Reading nanobody mutations against ApaG

The target is ApaG, a small bacterial protein. The site in question is a surface of beta strands and adjoining loops.

Target sequence: MSEAVTGHIRVEVMSRHSPENSRPGQGEWVFQYTVRITNLGTDTVQLLSRHWIITDALEHTEEVRGPGVVGEQPVLAPGGSFKYSSWCPLKTPTGMMRGTYQMVRAGGEQFDIEIAPFALKARYTVH

Starting nanobody: EVQLVESGGGLVQPGGSLTLSCAASGFTSFFHSTAWYRQAPGKKRELVAGIYGVNRIKYADSVKGRFTISRDNAKNSVYLQMNSLRAEDTAVYYCAAYDDDDPAAPYMKGYWGQGTLVTVSS

Predicted starting complex, target first:
């Protein structure tokens, strides 16, 4: 689990390996991550876009930028929250994610919020 | 090479039901986001239903309560159950799949099927 607070907006992330969606014999390890974004401030904000930085165990890095999250650009009133889950495929059984969300306040000010780094780890244990 | 193949379209009477299927081939992990779109003659393509990320589902207002989208990752398949069909549901239905959790992302690679025709008429 990772957590960061930026401009009174809290981002929490939990991740797990998804063995049911992984194909290790084909070099594919899939992880599920769940994000909760909470507005701890006094202004309404809206999530506009995301920027992910994804690093595998061979230190290859991929960046993903796109509007919204899961087809939404949530508007968070003070005290409001938004939770979603998605997948991250890797070519290695371990890796890391981090990034930012691009936000706007009701008055039009744009700012980034941090997604604190979190590990992606598949279990290798031999049976 | 990734291919999406829709099936299950056809002619049906108002009030009837159809199940559309979309199967992926040449693809190992395709289901970050998946959606059904439709395009009626002379109209723009519109979202019908989508699954975004793990479990966020959206429906067009015109189909809520009548259509259900589902996904079977083990079969690399997406389904659209259409109940209580109406004449205005007549369209070519397209399956779409994306390798990101938002199909509108400017650098996201998207895949589309060829479409399956649904005709609702008495």
């Amino acid at each position: 689990m990772s957590e960061a607070v930026t401009g009174h907006i809290r981002v929490e992330v939990m991740s797990r390996h998804s063995p049911e969606n992984s194909r290790p014999g084909q070099g594919e390890w899939v992880f599920q991550y769940t994000v909760r974004i909470t507005n701890l401030g006094t202004d309404t904000v809206q999530l506009l876009s995301r920027h992910w930085i994804i690093t595998d165990a061979l230190e290859h890095t991929e960046e993903v930028r796109g509007p919204g999250v899961v087809g939404e650009q949530p508007v968070l009133a003070p005290g409001g929250s938004f939770k979603y889950s998605s997948w991250c495929p890797l070519k290695t059984p371990t890796g890391m994610m981090r990034g930012t969300y691009q936000m706007v306040r009701a008055g039009g000010e744009q700012f980034d919020i941090e997604i604190a780094p979190f590990a992606l780890k598949a279990r290798y244990t031999v049976h | 090479e990734v291919q999406l193949v829709e099936s299950g379209g056809g002619l049906v009477q108002p009030g009837g039901s159809l199940t559309l299927s979309c199967a992926a081939s040449g693809f190992t992990s395709f289901f970050h986001s998946t959606a059904w779109y439709r395009q009626a003659p002379g109209k723009k393509r519109e979202l019908v239903a989508g699954i975004y990320g793990v479990n966020r589902i959206k429906y067009a207002d015109s189909v809520k309560g009548r259509f259900t989208i589902s996904r079977d990752n083990a079969k690399n398949s997406v389904y659209l159950q259409m109940n209580s069909l109406r004449a205005e549901d007549t369209a070519v239905y397209y399956c779409a799949a994306y390798d990101d959790d938002d199909p509108a992302a400017p650098y996201m690679k998207g895949y589309w099927g060829q479409g399956t025709l649904v005709t609702v008429s008495s």

Numbering runs sequentially along each chain, not by an antibody scheme. Initially, the binder's CDR1 loop rests against target Trp87 and Pro89, CDR2 meets the strand carrying target Ser85, and CDR3 reaches target Arg50. Every structure and binding effect described here is predicted by computation, not measured. Each mutant is built on the running best and compared with it.

Q: What does V54S, in CDR2, do to the starting design?

A: Predicted affinity falls sharply. Val54 nestles against target Gln32, Ser85, Ser86 and Trp87, with a backbone-to-backbone hydrogen bond to Ser85. With serine, no reliable complex emerges, perhaps because a small polar side chain covers this patch poorly.

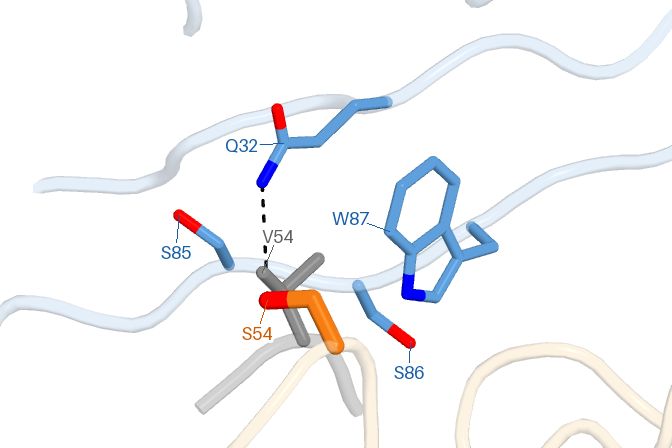
V54S beside target Gln32, Ser85, Ser86 and Trp87, with the old side chain gray, the new one orange and target residues blue. Dashes in these pictures mark polar contacts in a single prediction; the text follows the consensus of the predictions, so the two can differ.

Q: How does T34V, in CDR1, compare?

A: It ranks better and becomes the running best. Neither residue holds a steady target contact, although binder Phe30 now touches target Pro89. Exchanging a hydroxyl for a methyl may help indirectly, through the binder's own packing.

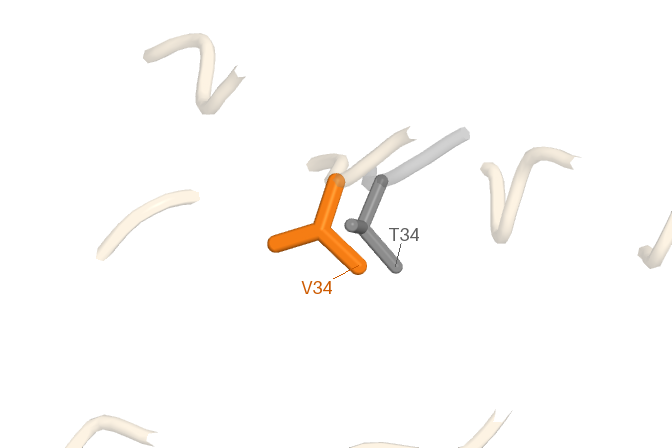
T34V, with no target residue close enough to draw.

Q: What follows from F30N in the same loop?

A: The predicted effect is strongly negative. Phe30 lies against target Asn21, Val30, Trp87 and Pro89, and its backbone hydrogen-bonds to target Glu28. The mutant cannot be placed confidently, suggesting that a small amide is no substitute for a ring on this largely nonpolar patch.

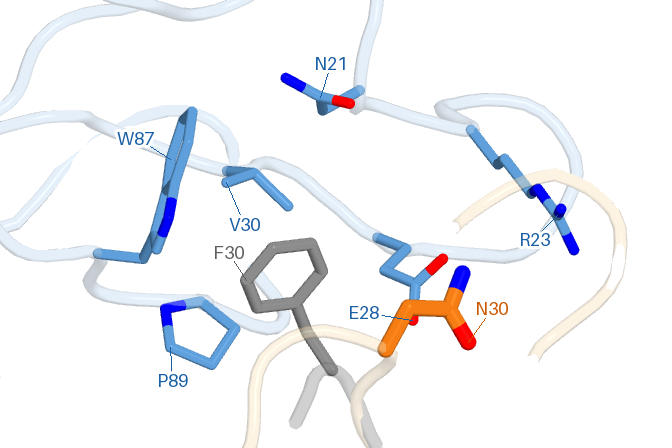
F30N near target Asn21, Val30, Trp87 and Pro89.

Q: Where does the CDR3 pair D100S/A105V rank?

A: About level, and it is not carried forward. Asp100's salt bridge to target Arg50 gives way to a glancing touch from serine, and Val105 lacks alanine's contact with target Pro67. Neither interaction appears essential here.

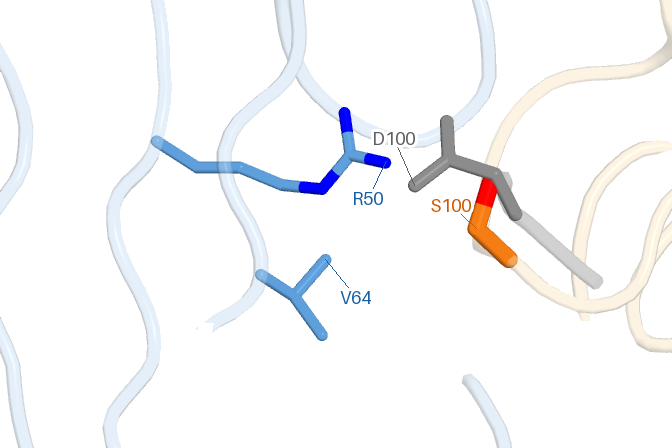
D100S beside target Arg50 and Val64.

Q: What happens with Y98G/M108G, also in CDR3?

A: Predicted affinity rises, and both glycines join the running best. Neither position steadily touches the target before or after. Binder Lys58 gains contact with target Glu72, while binder Phe30 leaves target Pro89. These changes do not clearly explain the gain; shedding bulk may let the loop settle differently.

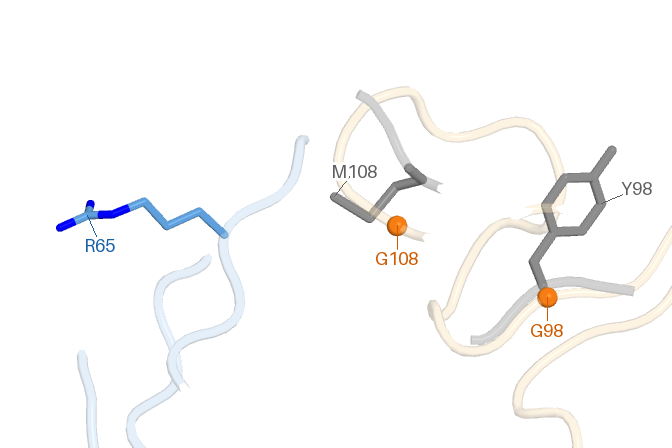
Y98G/M108G with target Arg65.

Q: How does G53I/D100E/Y107Q, spanning CDR2 and CDR3, fare?

A: It ranks far worse, with no dependable bound arrangement. Previously, Gly53's backbone hydrogen-bonds to target Trp87, Asp100 pairs with target Arg50, and Tyr107 covers target Arg65, Gly66 and Pro67. Crowding by isoleucine or loss of the ring could be responsible, but the effects cannot be separated.

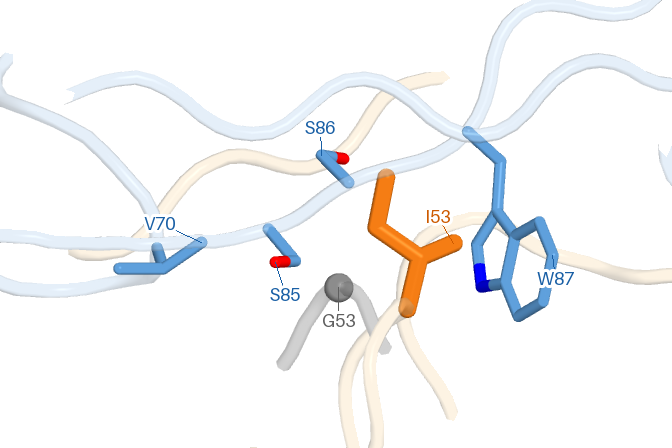
G53I laid onto the earlier pose, near target Val70, Ser85, Ser86 and Trp87.

Q: What is the effect of V54T in CDR2?

A: It is expected to reduce affinity greatly. Threonine keeps valine's neighbours and its backbone bond to target Ser85, though binder Lys58 loses a salt bridge to target Glu72. Since the two shapes are so alike, the cost may lie in burying a hydroxyl where a methyl sat.

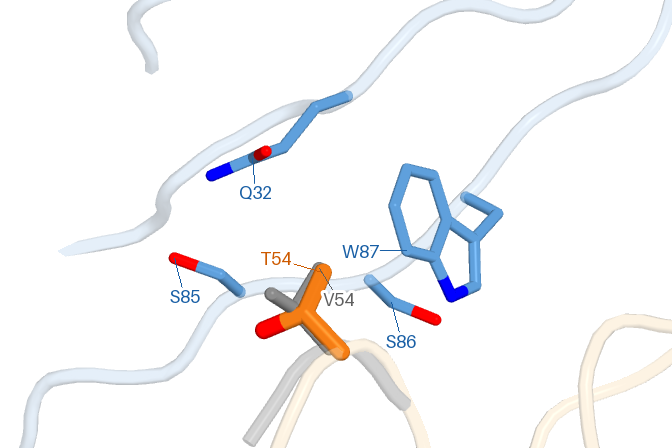
V54T against target Gln32, Ser85, Ser86 and Trp87.

Q: What comes of F30N/V34T/V54F, across CDR1 and CDR2?

A: Predicted affinity falls steeply, and the binder's placement becomes uncertain. The mutant removes Phe30's ring from target Val30 and Trp87, undoes the favorable Val34, and puts a large ring in Val54's place beside target Ser85. The first two changes are already disfavored, so phenylalanine at 54 cannot be judged alone.

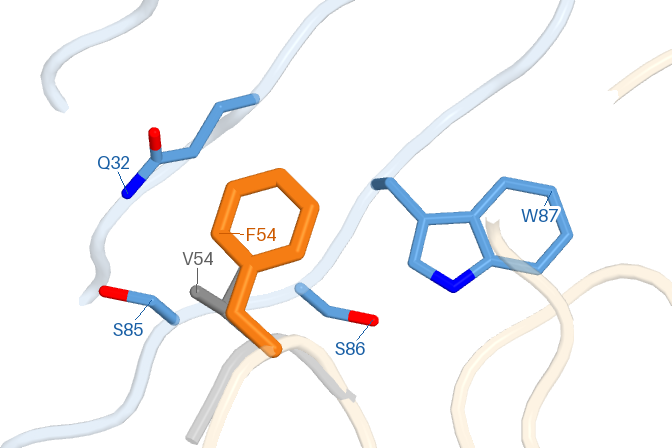
V54F beside target Gln32, Ser85, Ser86 and Trp87.

Q: How does the design respond to Y52V in CDR2?

A: It ranks far worse. Tyr52 rests on target Val70 and Gly71, and the mutant yields no convincing complex. Valine is hydrophobic but probably too short and narrow to cover this loop as a ring does.

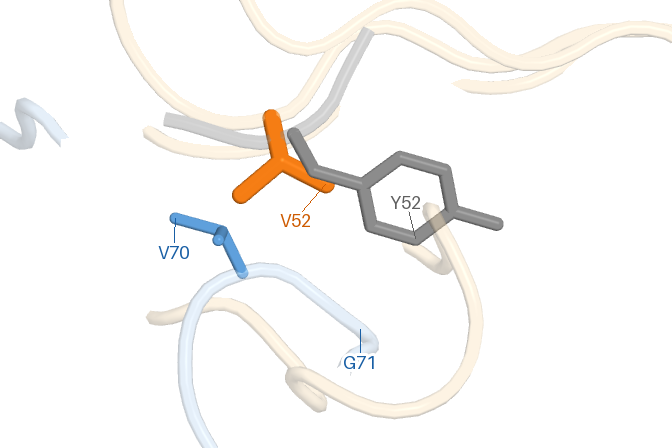
Y52V laid onto the earlier pose, beside target Val70 and Gly71.

Q: What about F31Y/Y52F/D100N, one mutation in each CDR?

A: The predicted effect is positive, and all three enter the running best. The binder shifts. Whereas Phe31 has no steady contact, Tyr31 sits against target Asn21, Val30, Trp87 and Pro89, with a backbone hydrogen bond to Trp87. Binder Phe30 gives up target Asn21, Glu28 and Val30, while binder Thr28 reaches target Arg23 and Gln26, and binder Ser29 hydrogen-bonds to the backbone of target Asn21.

Phe52 still covers target Val70 and Gly71, suggesting that the hydroxyl is dispensable there. Asn100 trades the salt bridge to target Arg50 for a hydrogen bond and touches target Val64. No single mutation can take the credit.

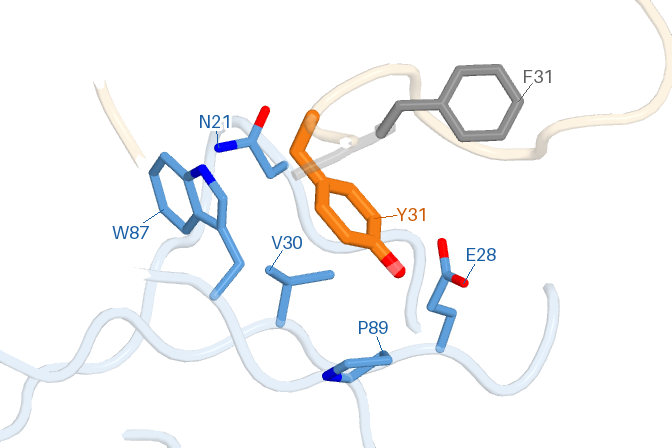
F31Y near target Asn21, Val30, Trp87 and Pro89, with the old binder laid onto the new pose.

Q: What does T28N do in CDR1?

A: Predicted affinity falls a long way. Thr28 fits against target Arg23, Gln26 and Glu28, whereas asparagine only grazes Arg23 and Glu28. Binder Ser29 also loses target Asn21 and Arg23, and new contacts from binder Phe30 and Tyr31 do not compensate. Threonine's branched shape may help seat this stretch.

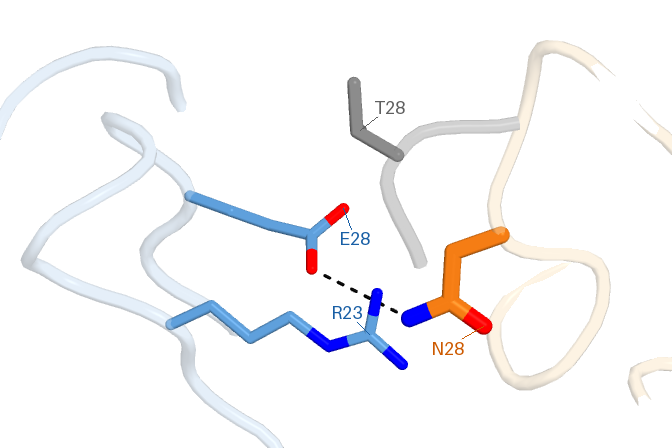
T28N beside target Arg23 and Glu28, with the old binder laid onto the new pose.

Q: Where does N100E, in CDR3, stand?

A: It ranks worse. Asn100's contacts with target Arg50 and Val64 are replaced by packing against target Ser86 and Trp87 and a backbone hydrogen bond to Ser86. Binder Asp99 picks up a salt bridge to Arg50, but CDR1 loses contacts with target Asn21 and Gln26. The longer, charged side chain may disturb the wider fit.

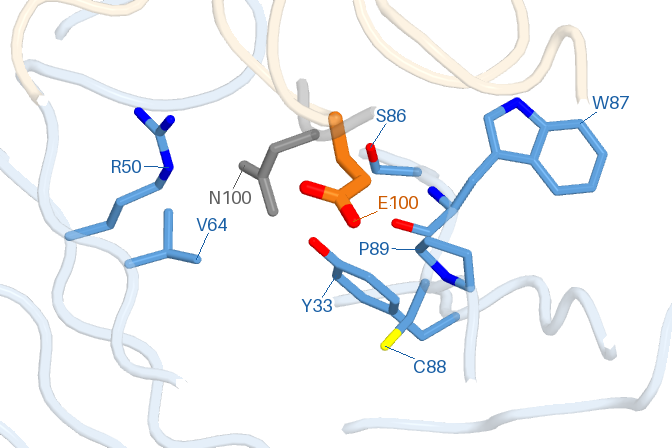
N100E among target Arg50, Val64, Ser86 and Trp87.

Q: What results from T28Y/R56S/K58I, in CDR1 and CDR2?

A: A large negative effect is predicted, with no trustworthy placement. Besides replacing Thr28 next to target Arg23, the mutant removes Arg56, which lies along target Val70, Glu72 and Phe82 and hydrogen-bonds to the backbone of target Lys83. It also removes Lys58, which bonds to the backbone of target Gly71. Losing long, positive donors near a glutamate plausibly hurts, though the bulky tyrosine may too.

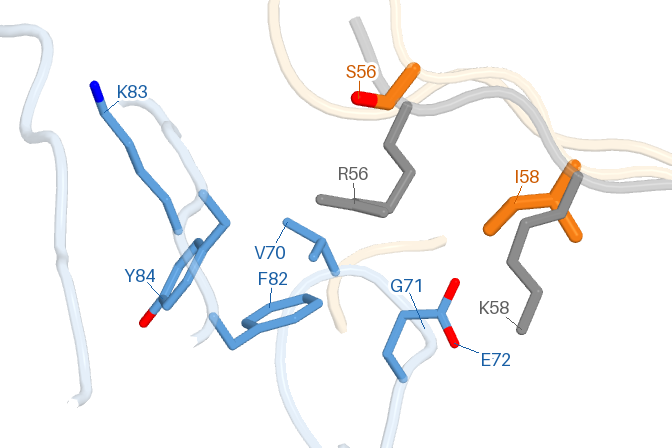
R56S/K58I laid onto the earlier pose, near target Gly71, Glu72, Phe82 and Lys83.

Q: How does Y31F/N100D, restoring two starting residues, compare?

A: It is expected to reduce affinity. The binder shifts again: Phe31 lacks Tyr31's contacts, binder Phe30 returns to target Asn21 and Val30, and binder Thr28 and Ser29 lose contacts. Asp100 regains its salt bridge to target Arg50. Phe52 alone thus falls short of the triple mutation, though positions 31 and 100 remain unseparated.

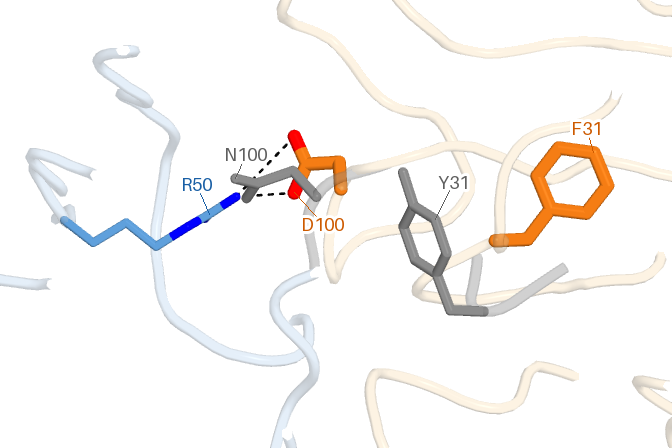
Y31F/N100D with target Arg50, the old binder laid onto the new pose.

Q: What happens with V54D in CDR2?

A: It ranks far worse. Aspartate keeps the backbone bond to target Ser85 and adds another hydrogen bond there, but loses valine's packing against target Gln32, Ser86 and Trp87. Binder Thr28 and Ser29 also shed contacts. As with serine and threonine, polarity seems costly here.

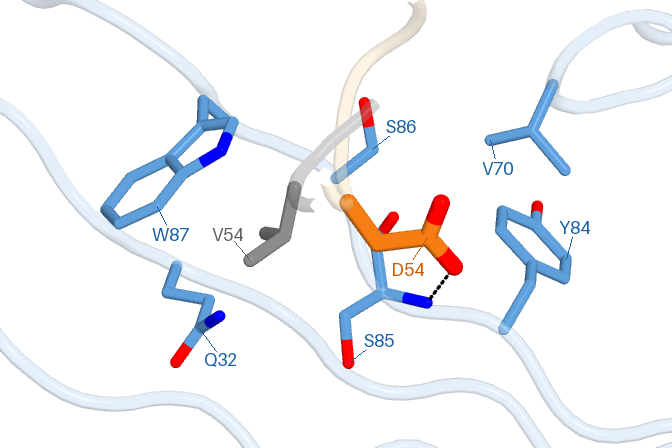
V54D near target Gln32, Ser85, Ser86 and Trp87.

The overall best carries F31Y/T34V/Y52F/Y98G/D100N/M108G. It ranks far better than the start, and its interface is predicted with confidence.

Final nanobody: EVQLVESGGGLVQPGGSLTLSCAASGFTSFYHSVAWYRQAPGKKRELVAGIFGVNRIKYADSVKGRFTISRDNAKNSVYLQMNSLRAEDTAVYYCAAGDNDDPAAPYGKGYWGQGTLVTVSS

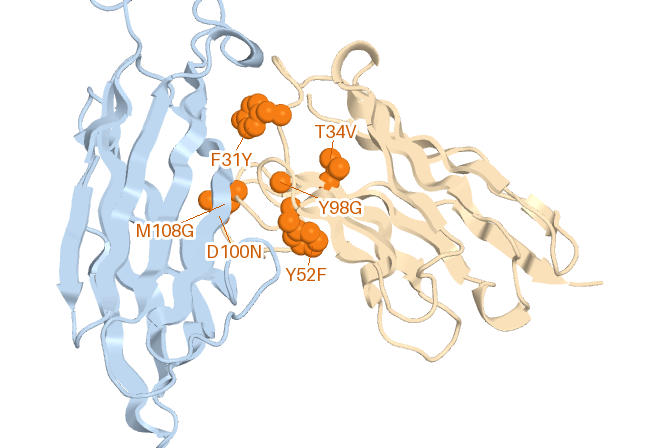
The final complex, with the target pale blue, the binder pale orange and side chains that differ from the start as orange spheres.

The predictions favor a binder with nonpolar contacts around target Trp87 and Val70. In CDR2, that means valine at 54 and an aromatic ring at 52, flanked by the long hydrogen-bond donors Arg56 and Lys58, which are tested only in combination. In CDR1, it means a ring over target Val30 and Trp87, supplied by Tyr31 in the best design, with compact Thr28 and Ser29 beside target Arg23.

In CDR3, the favored design meets target Arg50 with neutral Asn100 and acidic Asp101, and rests Tyr107 on target Arg65. Away from direct contact, binder Val34 and the Gly98/Gly108 pair are preferred. The predictions argue against polar side chains at binder position 54, valine at 52, glutamate at 100, and asparagine at 28 or in place of a contacting Phe30. An added hydrogen bond or salt bridge is no assurance of higher predicted affinity when the surrounding packing is lost.